# Edits to a minibinder against a peptidase M15A domain protein

The target was the peptidase M15A C-terminal domain-containing protein from an Ignavibacteriales bacterium.

Target sequence: MLENLKNKLDYYKITNFTIDEITMGRIIPEQLLWNILPTIRVLQELRSKYDKPIFIESSYRSPSYNKLVKGKKKSLHLDFNAFDFTVKDKEDLTSLFLQLDIWDKEYHFQFLPKAGSMGIGFYENRFIHLDTRATLKRISPARW

Starting binder sequence: MEDLYYMFKDALYKNGYTDEQIAKMTFEELKNLLISLGLDDYSDEAYKEFHEQLKYAYKFRLKR

The two are predicted to dock like this:
Amino acid sequence: MLENLKNKLDYYKITNFTIDEITMGRIIPEQLLWNILPTIRVLQELRSKYDKPIFIESSYRSPSYNKLVKGKKKSLHLDFNAFDFTVKDKEDLTSLFLQLDIWDKEYHFQFLPKAGSMGIGFYENRFIHLDTRATLKRISPARW
Amino acid sequence: MEDLYYMFKDALYKNGYTDEQIAKMTFEELKNLLISLGLDDYSDEAYKEFHEQLKYAYKFRLKR
Repeated sequence: MLENLKNKLDYYKITNFTIDEITMGRIIPEQLLWNILPTIRVLQELRSKYDKPIFIESSYRSPSYNKLVKGKKKSLHLDFNAFDFTVKDKEDLTSLFLQLDIWDKEYHFQFLPKAGSMGIGFYENRFIHLDTRATLKRISPARW
Repeated sequence: MEDLYYMFKDALYKNGYTDEQIAKMTFEELKNLLISLGLDDYSDEAYKEFHEQLKYAYKFRLKR
């Protein structure tokens, strides 16, 4: 099962994030496994453009874990479609947020269903939330 | 909206702990520190899950 995800990551040339980074050691329900692919493809391109490490802070949340951390009931982390990520130089997060927003508006990622496919949350000097919620037919875009 | 992981991390940063210091803490050190900072009304499960998420978040961070 994880070997199949690894094969997809190799196919899409996801070179800067390992399976362990993407799953953060969580057990992913098999039916959710592919939901992360559009999101990691976006994140990989951001990593390549930024050309400095991007650190994943959160990815999949089981329902029990999401409740424990008081996460939102409709969180895309529950669907294995979201990353919270940060960088060493926290001031760079503003430009990364703006880059993601521009790419989404311009339909840069044509493997996504439409322009405005992403949920992007900006937590100044802390982290960014990124999901590709339109691939799961959720209301999109979303910004916060 | 509210996320315990980030609330705990923010408390550590506000009290002057660096990523390097946080990454070296054991479960007991981290739990006792959070309790001493007033974050003491949580189950052991909450502290354990924080430590596990932190461990994976930093697993590759200090090597890159």

Nothing was measured experimentally; all structures and binding effects are computational predictions.

## A57N

Against the target, the A57N variant was predicted to perform worse than the starting design. Binder A57, in helix 4, had made only glancing contact with target M24, I56 and E57. With asparagine, the binder could not be placed reliably, so the cause remained uncertain, although a larger, polar side chain may have fitted this space poorly. Alanine was kept.

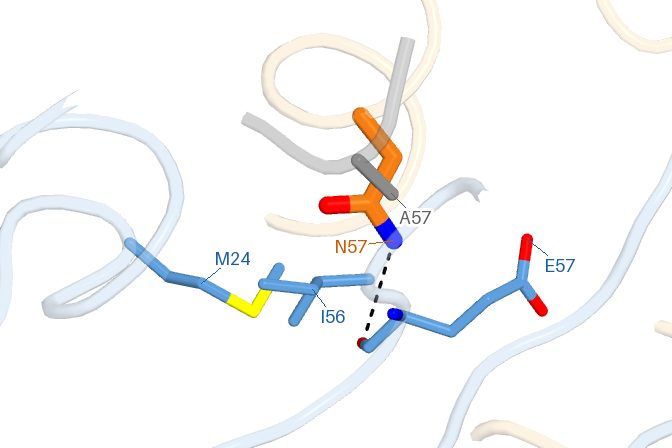
Binder A57N with target M24, I56 and E57, showing the old side chain in gray, the new one in orange and target residues in blue. These views use one predicted model apiece and draw its polar contacts as dashes; a bond that most other predictions lack is treated as absent in the text.

## E49G

In the model, E49G looked like a large improvement on the starting design. Binder E49, in helix 4, had formed a salt bridge with target R26 and rested against target Y65 and L68. Glycine gave up these side-chain contacts and made a backbone hydrogen bond to Y65. Removing the side chain may have let the helix sit closer to the target, outweighing the lost charge pair. This variant became the best design so far.

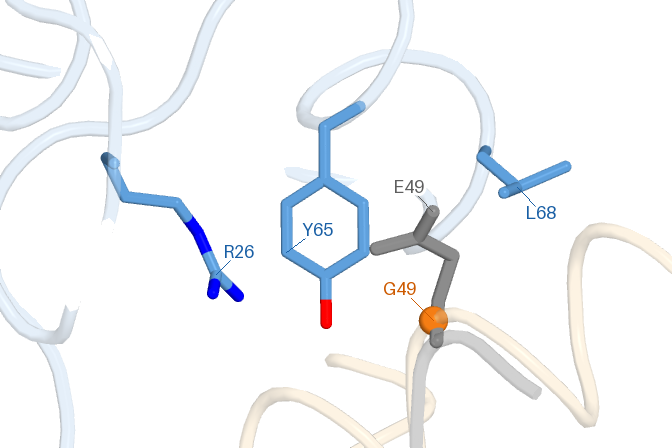
Binder E49G with target R26, Y65 and L68.

## Y6R

According to the prediction, Y6R made the binder far worse at holding the target than the best design so far. Binder Y6, in helix 1, had lain against target E57, D84 and F127 and hydrogen-bonded to D84. Arginine might seem suited to the two acidic residues, but it yielded no dependable bound structure. The site may have needed an aromatic ring more than a positive charge. The edit was dropped.

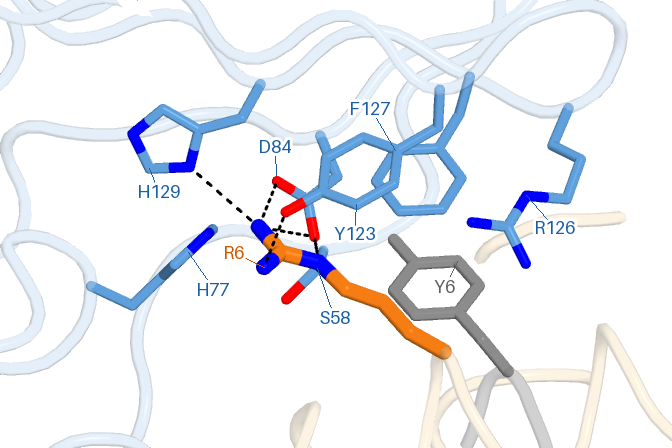
Binder Y6R with target residues including D84, Y123, R126 and F127.

## K9S/Y56Q

The computed effect of K9S/Y56Q on binding was strongly negative relative to the best design so far. In binder helix 1, K9 had formed a salt bridge with target E57, whereas serine found no lasting partner. In helix 4, Y56 had covered target M24 and G25, whereas glutamine reached only M24.

Binder Y5 and Y6 also lost their packing against target E57. Contacts gained by binder Y42, A57 and R64, with target K70, E57 and the N16 backbone respectively, apparently did not compensate. The loss could not be assigned to either edit alone, and neither was kept.

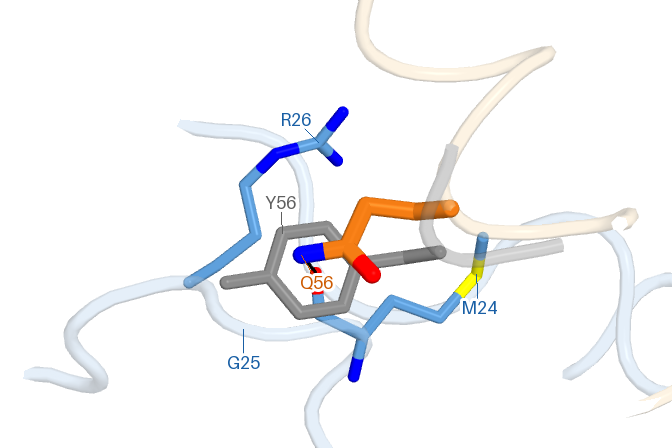
Binder Y56Q with target M24, G25 and R26.

## E2L/E52Q

The E2L/E52Q variant was predicted to bind the target better than the best design so far. E2, in the binder's N-terminal loop, had lacked a stable contact, while leucine settled against target Y123, R126 and F127. Aromatic rings and the aliphatic part of an arginine offer a suitable surface for a hydrophobic side chain. Binder position 52, in helix 4, only grazed target R26 before and after. Leucine was thus the likelier contributor, although the edits were not tested separately. Both were carried forward alongside E49G.

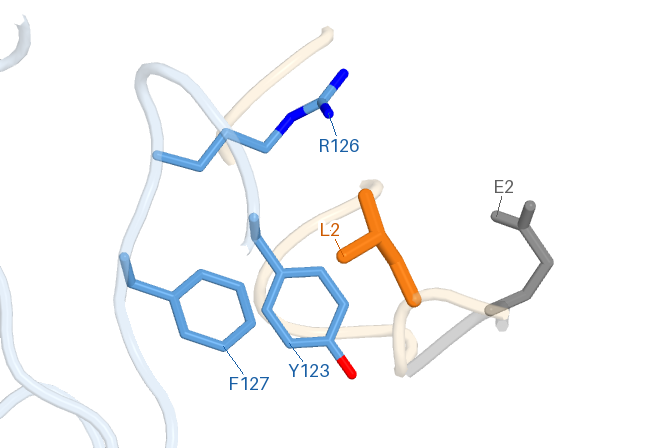
Binder E2L with target Y123, R126 and F127.

## Y5H

As modelled, Y5H left the binder gripping the target far less firmly than the best design so far. Binder Y5, in helix 1, had both leaned on target E57 and hydrogen-bonded to it. The histidine variant's placement was uncertain, but its smaller ring may have been unable to supply both interactions. Tyrosine was retained.

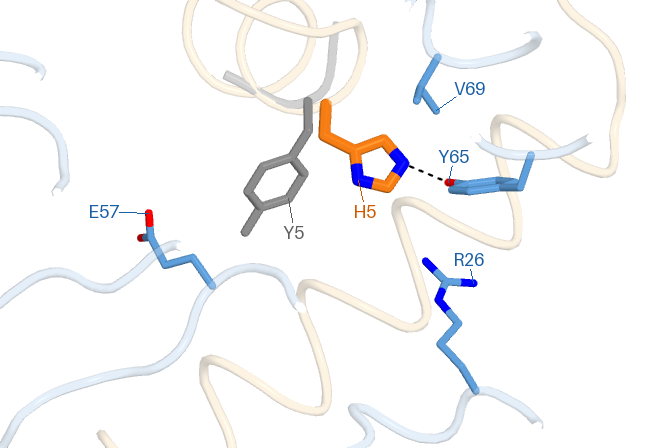
Binder Y5H with target R26, E57, Y65 and V69.

## Y5T

Against the target, the Y5T form was predicted to perform far worse than the best design so far. No trustworthy complex emerged to compare with the contacts between binder Y5 and target E57. Threonine retains a hydroxyl but holds it much nearer the backbone, which suggested that tyrosine's reach or ring mattered. The edit was discarded.

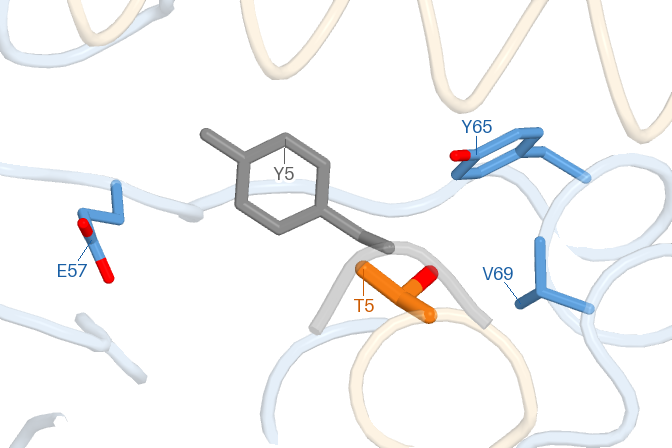
Binder Y5T with target E57, Y65 and V69.

## Q53E/F60N

The Q53E/F60N variant looked, in the prediction, like a large step backward from the best design so far. In binder helix 4, Q53 had hydrogen-bonded to target Y65 and the backbone of target E57, while F60 had rested on target D20 and E21. The variant's binding mode was unresolved. Glutamate lacks glutamine's hydrogen-bond donor and adds charge near an acidic residue, while asparagine offers less packing surface than phenylalanine. Either change could have been responsible, and both were dropped.

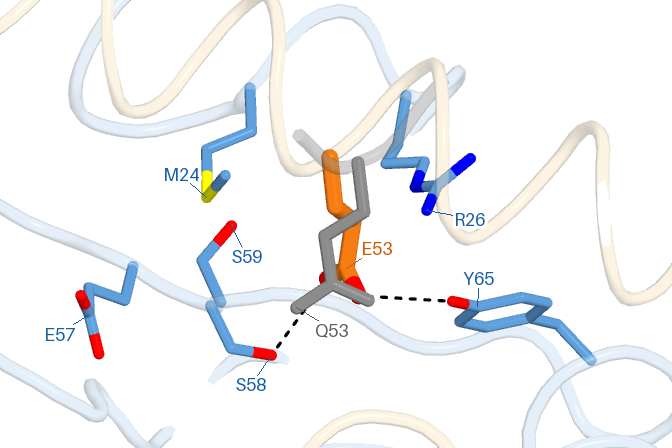
Binder Q53E with target residues including R26, E57, S58 and Y65.

## F60I

According to the prediction, F60I made the binder worse at holding the target than the best design so far. Isoleucine preserved this helix 4 position's contact with target E21 but lost the one with target D20. The broad phenylalanine ring probably spanned this part of the target helix better than a compact, branched side chain. Phenylalanine stayed.

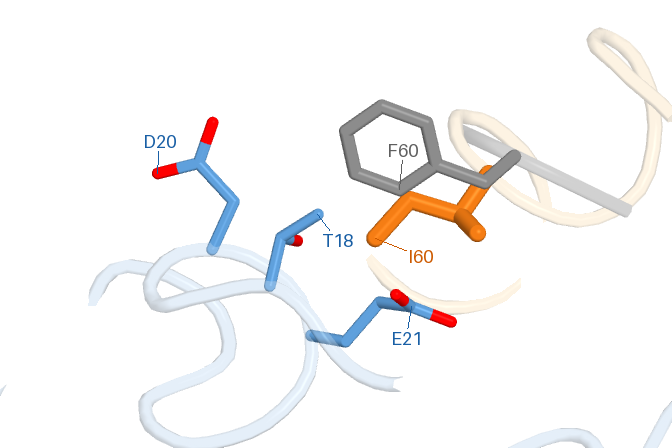
Binder F60I with target T18, D20 and E21.

## D3V

The predicted effect of D3V on binding was negative compared with the best design so far. D3, in the binder's N-terminal loop, had formed a salt bridge with target R61 and touched target V69, while lying near the like charge of target D84. Valine kept only the V69 contact. Losing the salt bridge seemed to cost more than was gained by relieving the repulsion, and the edit was not adopted.

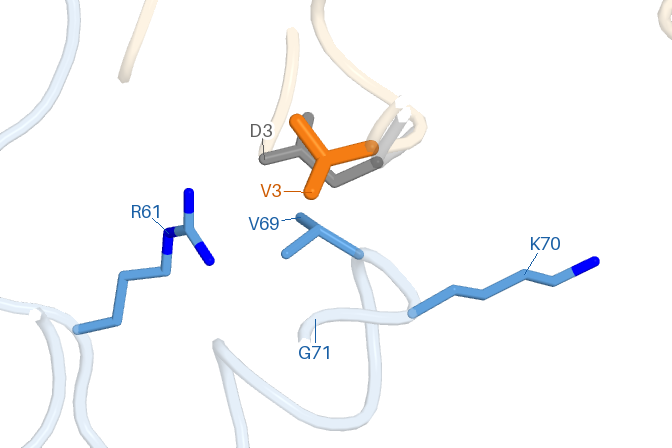
Binder D3V with target R61, V69, K70 and G71.

## R61H

The R61H variant was predicted to bind far more weakly than the best design so far. Binder R61, in helix 4, had lain against target F55 and formed a salt bridge with target E57. Histidine still touched F55, as binder R64 now did too, but the bridge was gone. Being shorter and mostly uncharged, histidine probably could not replace arginine at this acidic site. Arginine was kept.

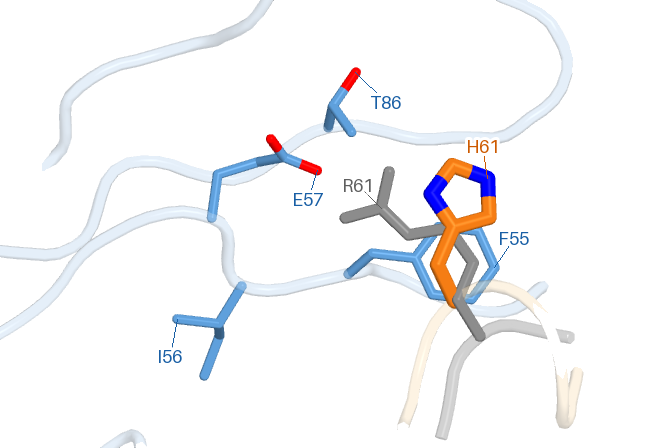
Binder R61H with target F55, I56, E57 and T86.

## D3W/K59N

In the model, D3W/K59N rendered the binder far less adherent to the target than the best design so far. Binder D3 in the loop and K59 in helix 4 had formed salt bridges with target R61 and D20, respectively. The variant could not be positioned with confidence. Removal of both charges and the bulk of tryptophan were plausible causes that could not be separated. Neither edit was retained.

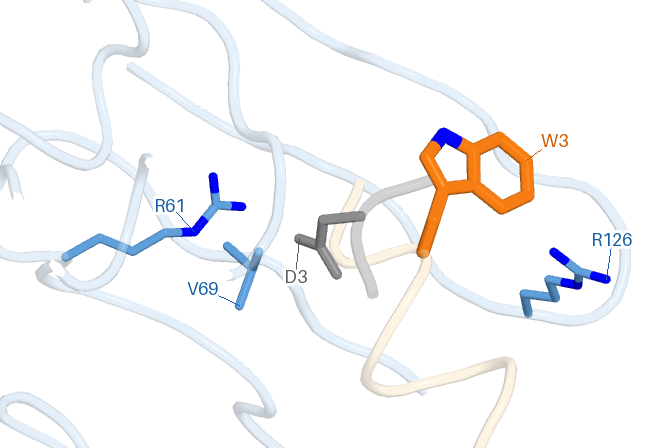
Binder D3W with target R61, V69 and R126.

## Q53Y

Against the target, the Q53Y form was computed to perform far worse than the best design so far. Binder Q53 had linked target Y65 and the E57 backbone through hydrogen bonds, and tyrosine gave no reliable arrangement. Its large, rigid ring may have been unable to mimic a slender amide that can both donate and accept such bonds. Glutamine remained.

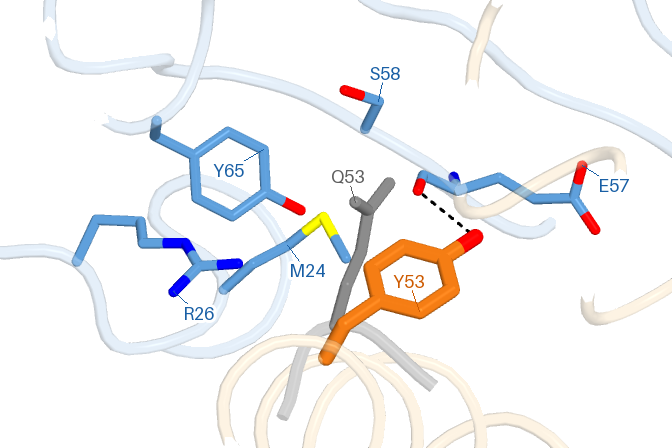
Binder Q53Y with target M24, R26, E57, S58 and Y65.

## Y5V/Y6H

Computationally, Y5V/Y6H looked like a major setback from the best design so far. Both tyrosines in binder helix 1 had contacted target E57, and Y6 had also engaged target D84 and F127. The new complex was too uncertain to interpret. The result was consistent with a need for six-membered aromatic rings here, though it isolated neither edit. Both were discarded.

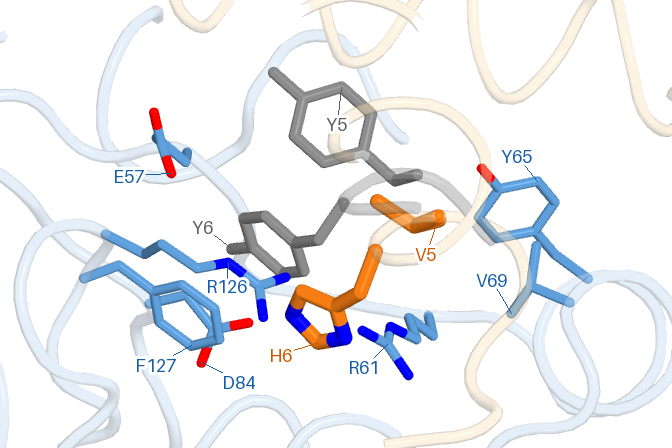
Binder Y5V/Y6H with target residues including E57, Y65, D84 and F127.

## L4Y

According to the prediction, L4Y made the binder much worse at holding the target than the best design so far. Binder L4, in helix 1, had nestled against target V69, with a hydrogen bond between their backbones. Tyrosine preserved both interactions and also reached target K70. Meanwhile, binder Q52 gained hydrogen bonds to target R26 and the G25 backbone, plus packing against R26.

However, packing was lost between binder Y5 and target E57, and between binder E45 and target L68. The larger residue may have shifted the binder into a less favorable fit despite the added contacts. Leucine was kept.

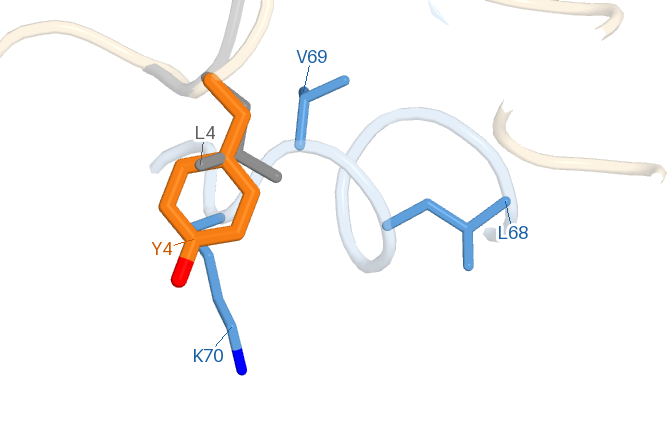
Binder L4Y with target L68, V69 and K70.

## Y6F

The computed effect of Y6F on binding was positive relative to the best design so far. Phenylalanine maintained the contacts from binder helix 1 to target E57, D84 and F127, but gave up the hydrogen bond to D84. The ring therefore appeared to be the useful feature, and the hydroxyl may have cost more to bury than its bond repaid. Y6F was carried forward.

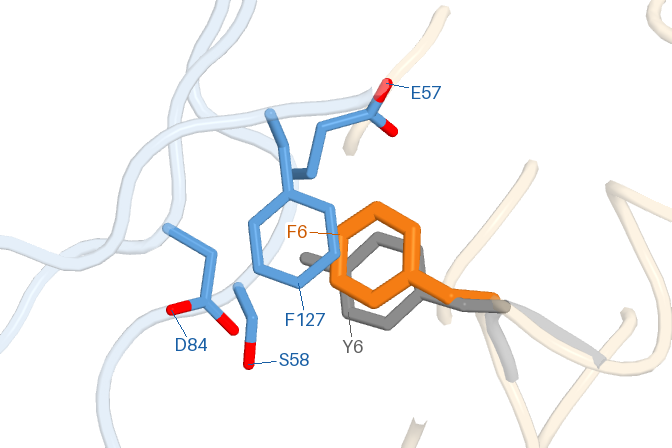
Binder Y6F with target E57, S58, D84 and F127.

## D3E

The D3E variant was predicted to bind far worse than the best design so far. In the binder loop, glutamate kept the salt bridge to target R61 and now also packed against it, but lost contact with target V69 and remained near target D84. Charge alone seemed insufficient: the shorter aspartate may have been the length needed to engage R61 and V69 together. The edit was dropped.

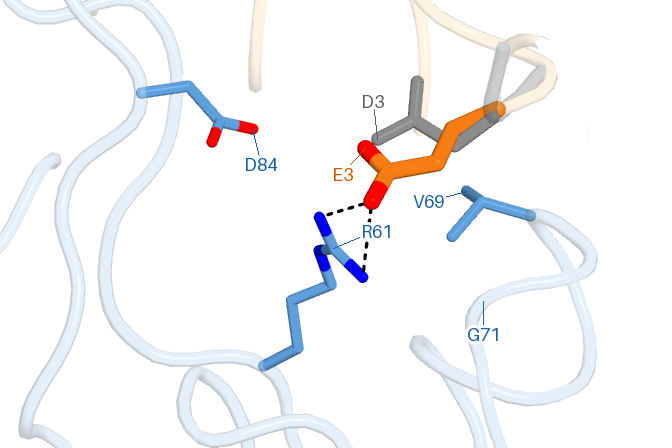
Binder D3E with target R61, V69, G71 and D84.

## L39E/L62V

As modelled, L39E/L62V gave the binder a weaker grip on the target than the best design so far. Neither binder position 39, in a loop, nor 62, in helix 4, contacted the target consistently before or after, so the contacts did not explain the result. An effect on the binder's own fold was possible. Both leucines were retained.

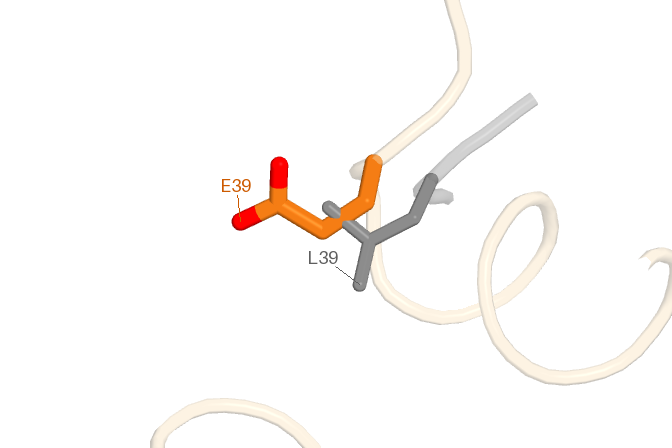
Binder L39E, with no target residue near enough to be drawn.

## E2L/Y6F/E49G/E52Q

The best design overall carried E2L/Y6F/E49G/E52Q. It was predicted to bind far better than the starting design, and its interface was modelled with confidence.

Final binder sequence: MLDLYFMFKDALYKNGYTDEQIAKMTFEELKNLLISLGLDDYSDEAYKGFHQQLKYAYKFRLKR

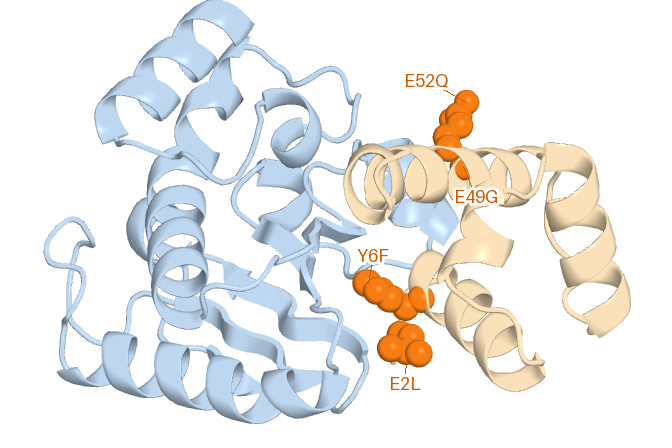
The final complex, with the target in pale blue, the binder in pale orange and side chains that differ from the start as orange spheres.

At the binder's N-terminus and in helix 1, the predictions favored aspartate at position 3 for target R61 and V69, leucine at 4 for V69, tyrosine at 5 for E57, and phenylalanine at 6 for E57, D84 and F127. Hydrophobic leucine at 2 appeared to suit target Y123, R126 and F127, though it was tested only with E52Q. Binder K9 and D10 supplied complementary charges to target E57 and R126.

In binder helix 4, the predictions favored glycine at 49 beside target Y65, a hydrogen-bonding glutamine at 53, a broad ring at 60 over target D20 and E21, and arginine at 61 for target F55 and E57. Binder Y56 covered target M24 and G25, and binder K59 paired with target D20, but neither was edited alone.

The predictions argued against replacing the six-membered rings at binder positions 5, 6 and 60, removing the charges at 3 and 61, and enlarging the residues at 3, 4, 53 and 57. Overall, they favored side chains of fitting size and shape over simply adding contacts or conserving charge.